The binder, a nanobody, covers a mixed surface of helices, strands and loops on the polymerase beta nucleotidyltransferase domain-containing protein of Pilibacter termitis. A cluster of acidic side chains lies there alongside a hydrophobic patch of leucine, isoleucine and phenylalanine. All structures and outcomes described here come from computation, not experiment.

Target sequence: MVYTIEEIKEKVRPIAEKYEVPKIYIFGSYAKGQADSESDVDILYQKKGSKVIGFVKYEFQEELEKTLGLETDIITLESLNHEKNREHLPLFIGRVEHDKVLIYEK

Starting nanobody sequence: QVQLVETGGGLVQPGGSLKLSCAASGSPISKFFTGWYRQAPGKQRELVATMYRDLGTYSEDSVKGRFTISRDNAKNTVYLQMNSLKPEDTAVYYCNAFRFRAGGENYWGQGTQVTVSS

Residues are numbered sequentially along each chain, without an antibody numbering scheme. Each candidate is compared with the working design, the best so far, which is initially the starting nanobody.

## Candidate 1

Lys31→Ser + Phe33→His, both in CDR1, versus the working design: predicted binding favors the working design. Lys31 forms salt bridges with the target's Asp40 and Glu71, and Phe33 packs against its Phe92. Serine removes the charge and histidine makes the ring more polar. The variant cannot be placed reliably on the target, and either change could be responsible.

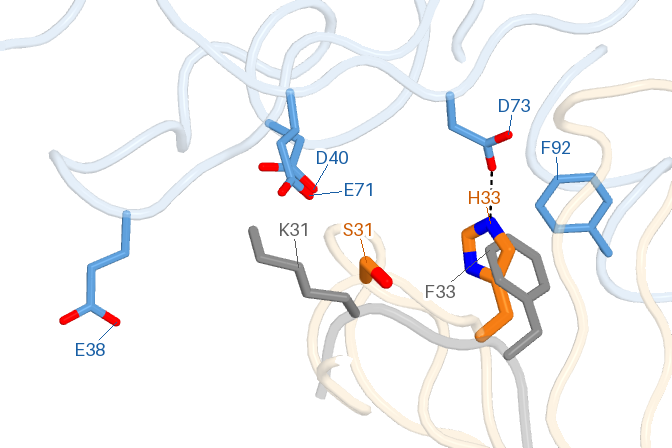
Lys31→Ser and Phe33→His near target Asp40, Glu71 and Phe92, with old side chains in gray, new ones in orange and target residues in blue. In every panel, a dashed line is a polar contact in that particular model; the text goes by what most predictions agree on, which may be fewer bonds.

## Candidate 2

If Phe33→Met + Tyr58→Arg + Ala102→Ser were made, binding would probably be compromised. Phe33 (CDR1) and Tyr58 (CDR2) cover the target's Phe92 and Leu91, while Ala102 (CDR3) nestles against its Lys57, Tyr58 and Gln61. The changes bring charge and polarity to sites of close packing, but no dependable pose emerges to show which matters.

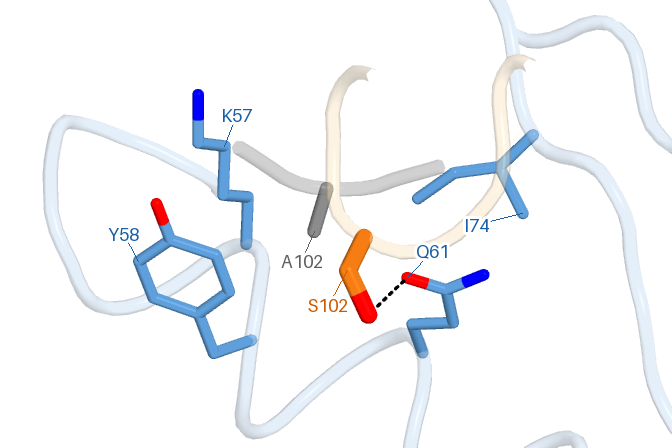
Ala102→Ser beside target Lys57, Tyr58, Gln61 and Ile74.

## Candidate 3

When Ser30→Arg + Arg53→Lys is modeled, the complex is stabilized, and this becomes the working design. In CDR1, Ser30 has no steady partner, whereas arginine just reaches the target's Glu38. In CDR2, Lys53 keeps the salt bridges that arginine made with target Asp42 and Asp73. The binder's Phe33 also gains contact with Leu89, while its Tyr52 loses Leu91. Extra positive charge near an acidic surface may help, although the two changes are not tested separately.

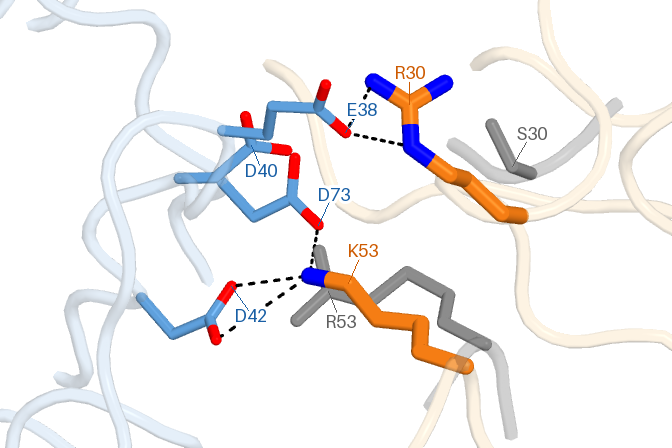
Ser30→Arg and Arg53→Lys with target Glu38, Asp40, Asp42 and Asp73.

## Candidate 4

The interface after Tyr52→Ala + Leu55→Gln + Arg101→Leu is plausibly much less stable. In CDR2, Tyr52 rests on the target's Phe92 and Arg95, and Leu55 on its Gly28. Arg101, in CDR3, pairs with target Glu65, hydrogen-bonds to the Thr72 backbone and lies against Gln61 and Asp73. Leucine can supply neither the charge nor the side-chain hydrogen bond, and alanine removes an aromatic ring. The variant's binding mode is unresolved.

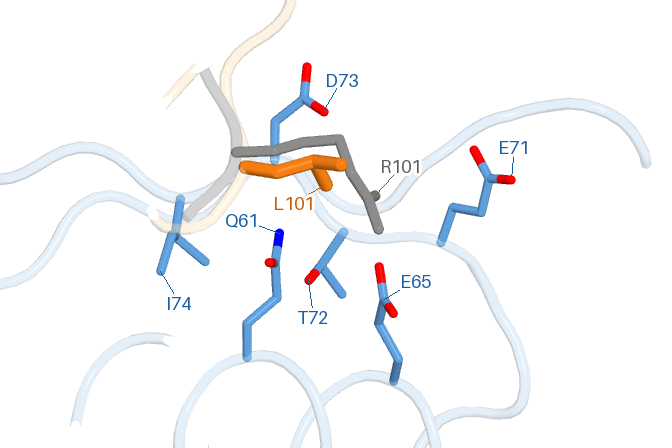
Arg101→Leu near target Gln61, Glu65, Thr72 and Asp73, with the variant laid onto the earlier design's pose.

## Candidate 5

Phe33→Val versus the working design is a tie in predicted binding, and the change is not kept. Phenylalanine at this CDR1 position packs against the target's Leu89 and Phe92. Valine only grazes Leu89, while the binder's Arg30 settles against Glu38. The ring therefore seems dispensable.

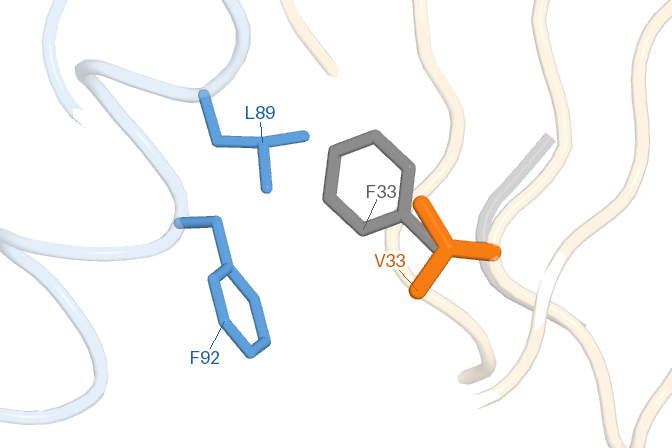
Phe33→Val beside target Leu89 and Phe92.

## Candidate 6

If Phe100→Ile were made, binding would probably be severely compromised. This CDR3 residue forms a backbone-to-backbone hydrogen bond with the target's strand at Ile74, and its ring packs against Ile75 and Phe92. With isoleucine, the model finds no convincing pose. Hydrophobicity alone appears insufficient, perhaps because a shorter, branched side chain cannot fill the space of the flat ring.

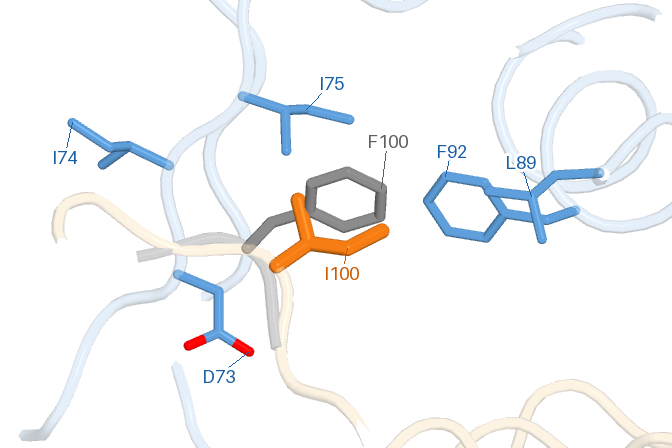
Phe100→Ile among target Ile74, Ile75, Leu89 and Phe92.

## Candidate 7

When Ala102→Gln is modeled, the complex is destabilized. Ala102, in CDR3, sits against the target helix bearing Lys57, Tyr58 and Gln61, and its backbone hydrogen-bonds to Gln61. The variant's position is uncertain, but a longer, polar side chain plausibly disturbs this close fit.

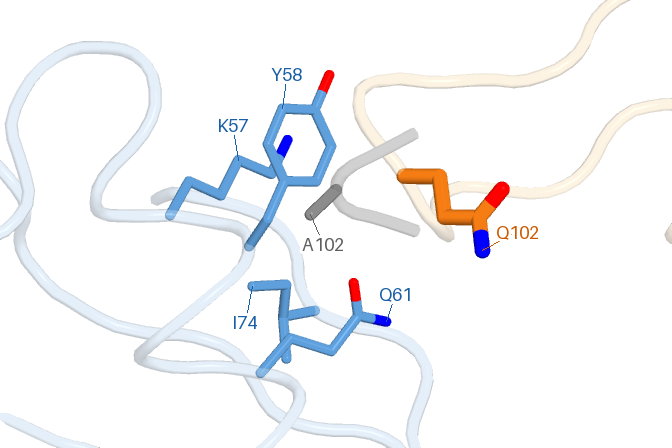
Ala102→Gln next to target Lys57, Tyr58 and Gln61.

## Candidate 8

The interface after Arg99→His is plausibly far less stable. Arg99 extends from CDR3 into the target's acidic cluster, forming salt bridges with Asp40, Glu71 and Asp73. Histidine is shorter and mostly uncharged at neutral pH, so it probably cannot bridge these carboxylates. No reliable complex is obtained.

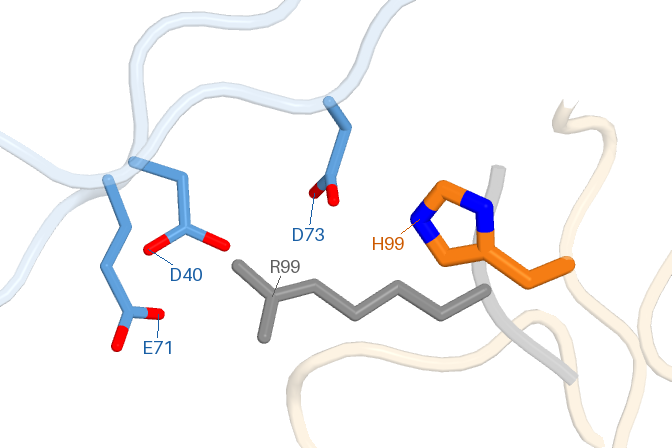
Arg99→His facing target Asp40, Glu71 and Asp73.

## Candidate 9

Phe33→Tyr + Tyr52→Phe + Tyr58→Gly versus the working design: the predicted advantage goes to the variant, which is carried forward. In CDR1, Tyr33 retains the target's Phe92 but not Leu89. In CDR2, Phe52 keeps Phe92 and Arg95 and adds Leu91, which Gly58, lacking the former ring, now only brushes.

The binder's Leu47 and Thr50 also close onto Leu91, and its Asp54 gains a salt bridge with target Lys32. Removing bulk at position 58 may let the neighbors pack around Leu91, but no single change can be credited.

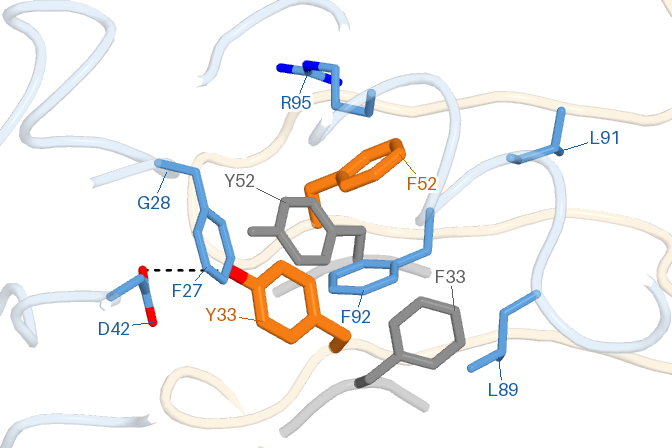
Tyr52→Phe and Phe33→Tyr with target Leu89, Leu91, Phe92 and Arg95.

## Candidate 10

If Lys53→His + Ser59→Met + Arg101→Lys were made, binding would probably be greatly weakened. In CDR2, Lys53 pairs with the target's Asp40, Asp42 and Asp73, and Ser59 lightly touches Leu91. Arg101, in CDR3, engages target Glu65, Asp73 and the Thr72 backbone. Histidine largely gives up the charge at 53, while lysine keeps it at 101 but lacks arginine's broad hydrogen-bonding group. Without a trustworthy pose, their contributions remain unclear.

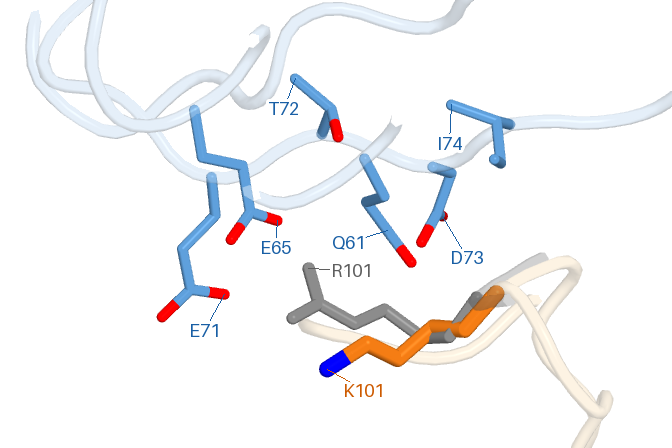
Arg101→Lys near target Glu65, Thr72 and Asp73.

## Candidate 11

When Phe100→Arg + Ala102→Trp is modeled, the complex is strongly destabilized. These CDR3 changes put a charge where phenylalanine meets the target's Ile75 and Phe92, and a bulky ring where alanine fits against Lys57, Tyr58 and Gln61. The variant finds no well-defined placement. Either mismatch could contribute, in keeping with the single changes at these positions.

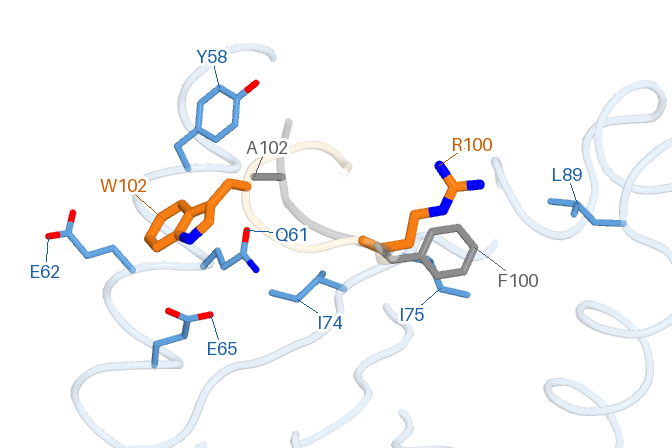
Phe100→Arg and Ala102→Trp with target Tyr58, Gln61, Ile75 and Leu89.

## Candidate 12

The interface after Tyr33→Leu + Phe52→Leu + Lys53→Ala is plausibly much less stable. Tyr33 (CDR1) and Phe52 (CDR2) both contact the target's Phe92, and Phe52 also covers Leu91 and Arg95. Alanine at 53 cannot pair with the target's aspartates, and the variant cannot be docked with confidence. Since valine was tolerated at 33, the CDR2 changes are the likelier causes.

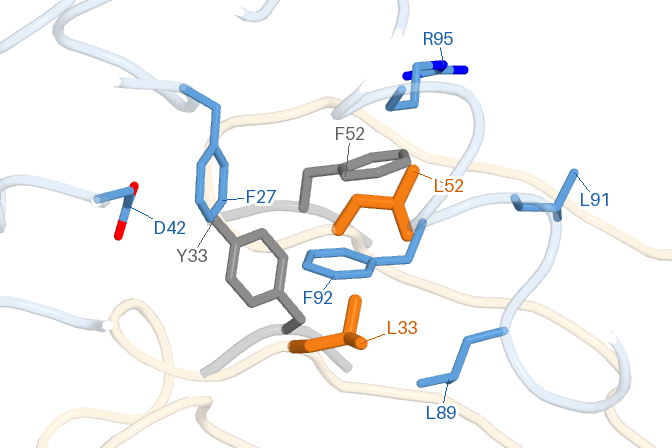
Phe52→Leu and Tyr33→Leu beside target Leu91, Phe92 and Arg95.

## Candidate 13

Thr57→Ile + Arg101→Asn versus the working design: the working design has the predicted advantage. In CDR2, a faint contact between Thr57 and the target's Arg95 becomes a backbone hydrogen bond from Ile57. In CDR3, however, Asn101 only skims the target, giving up arginine's salt bridges with Glu65 and Asp73 and its bond to Thr72.

The binder's Asp54 also loses its salt bridges with Lys32 and Arg95 and approaches the like-charged Asp36 of the target. New contacts of binder Arg30 with Asp36 and binder Leu55 with Gly28 apparently do not compensate.

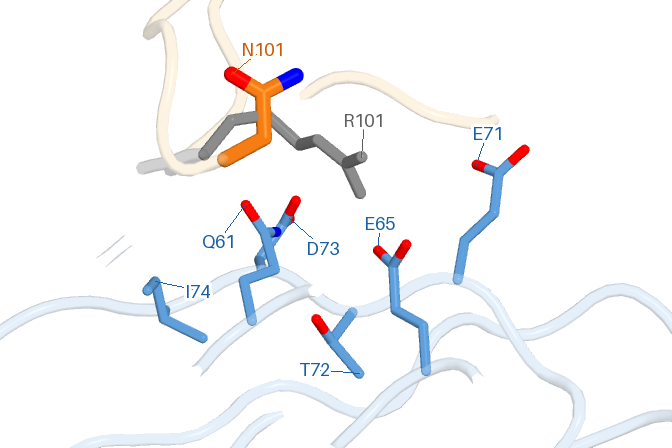
Arg101→Asn with target Gln61, Glu65, Thr72 and Asp73.

## Candidate 14

If Ile29→Val were made, binding would probably be essentially untouched, and the working design stays as it is. Neither side chain at this CDR1 position makes lasting contact with the target, consistent with the lack of effect.

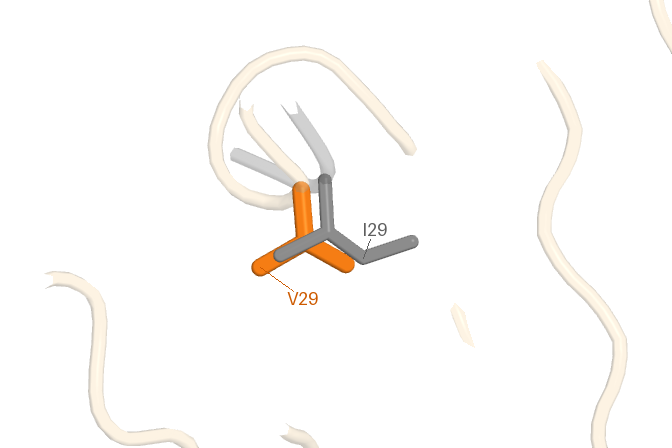
Ile29→Val, with no target residue close enough to be drawn.

## Candidate 15

When Tyr33→Val is modeled, the complex is stabilized, and the change is adopted. Valine packs against the target's Phe92 from CDR1 just as tyrosine does, and the binder's Asp54 loses its salt bridge with Lys32, so the contacts do not explain the gain. Valine only tied with phenylalanine earlier, suggesting that its value depends on the residue it replaces or on its neighbors.

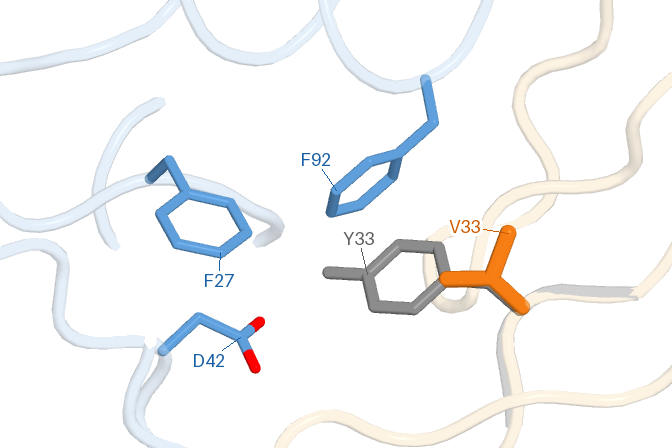
Tyr33→Val near target Phe27, Asp42 and Phe92.

## Candidate 16

The interface after Lys31→Asn is plausibly less stable. Lys31, in CDR1, forms a salt bridge with the target's Glu71, whereas the shorter, neutral asparagine makes only glancing contact with Glu71 and Asp73. The binder's Arg30 also loses a hydrogen bond to the Glu38 backbone, and its Asp54 no longer rests on Lys32. Positive charge seems useful here, as candidate 1 also suggests.

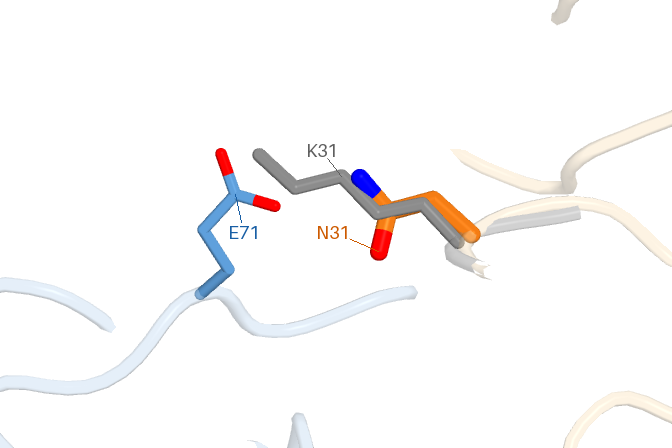
Lys31→Asn beside target Glu71.

## Candidate 17

Leu55→Gly versus the working design: predicted binding favors the variant, which becomes the working design. Neither residue at this CDR2 position holds a steady contact with the target, and the binder's Arg30 loses its hydrogen bond to the Glu38 backbone. Glycine may ease the turn of the loop, but the contacts offer no explanation.

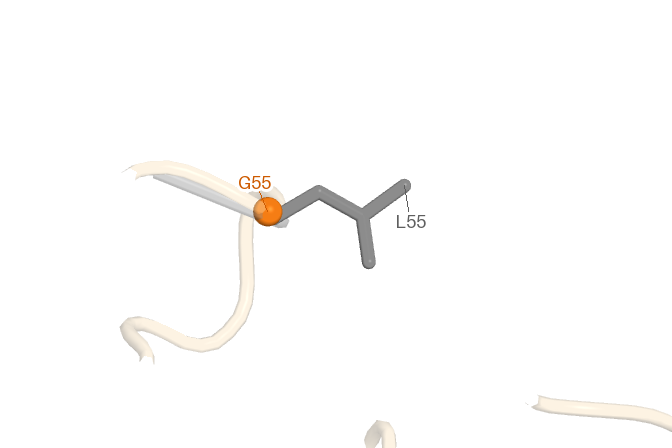
Leu55→Gly, with no target residue near enough to be shown.

## The final design and what the target favors

Candidate 17 is the best design overall, with a confidently modeled interface and far better predicted binding than the starting nanobody. It carries Ser30→Arg + Phe33→Val + Tyr52→Phe + Arg53→Lys + Leu55→Gly + Tyr58→Gly.

Final nanobody sequence: QVQLVETGGGLVQPGGSLKLSCAASGSPIRKFVTGWYRQAPGKQRELVATMFKDGGTGSEDSVKGRFTISRDNAKNTVYLQMNSLKPEDTAVYYCNAFRFRAGGENYWGQGTQVTVSS

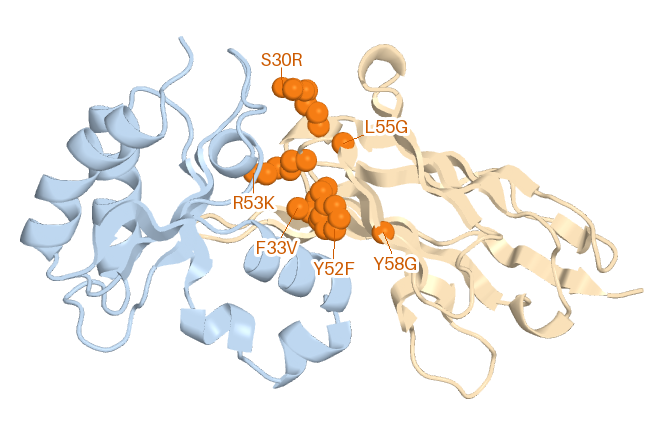
The whole final complex, with the target in pale blue, the binder in pale orange and side chains that differ from the start as orange spheres.

Over the acidic surface, the predictions favor long, positively charged side chains. The binder's Arg30 pairs with Glu38, Lys31 with Glu71, Lys53 with Asp40, Asp42 and Asp73, Arg99 with Asp40, Glu71 and Asp73, and Arg101 with Glu65 and Asp73. Single changes support this at 31 and 99, while the evidence at 30, 53 and 101 comes from combinations.

Over the hydrophobic patch, they favor Phe100 against the target's Ile75 and Phe92, with its backbone bonded to Ile74. The binder's Phe52, Val33, Leu47, Thr50 and Phe98 complete the cover over Leu89, Leu91 and Phe92. At the margins, its framework residues Tyr37 and Trp108 meet His88, and its Asp54 pairs with Lys32 and Arg95.

Small residues are favored elsewhere: alanine at 102 against the target helix, glycine at 55 and, less certainly, glycine at 58. The predictions argue against neutralizing the basic positions, replacing the ring at 100 even with isoleucine, enlarging residue 102 and, more tentatively, losing the aromatic ring at 52.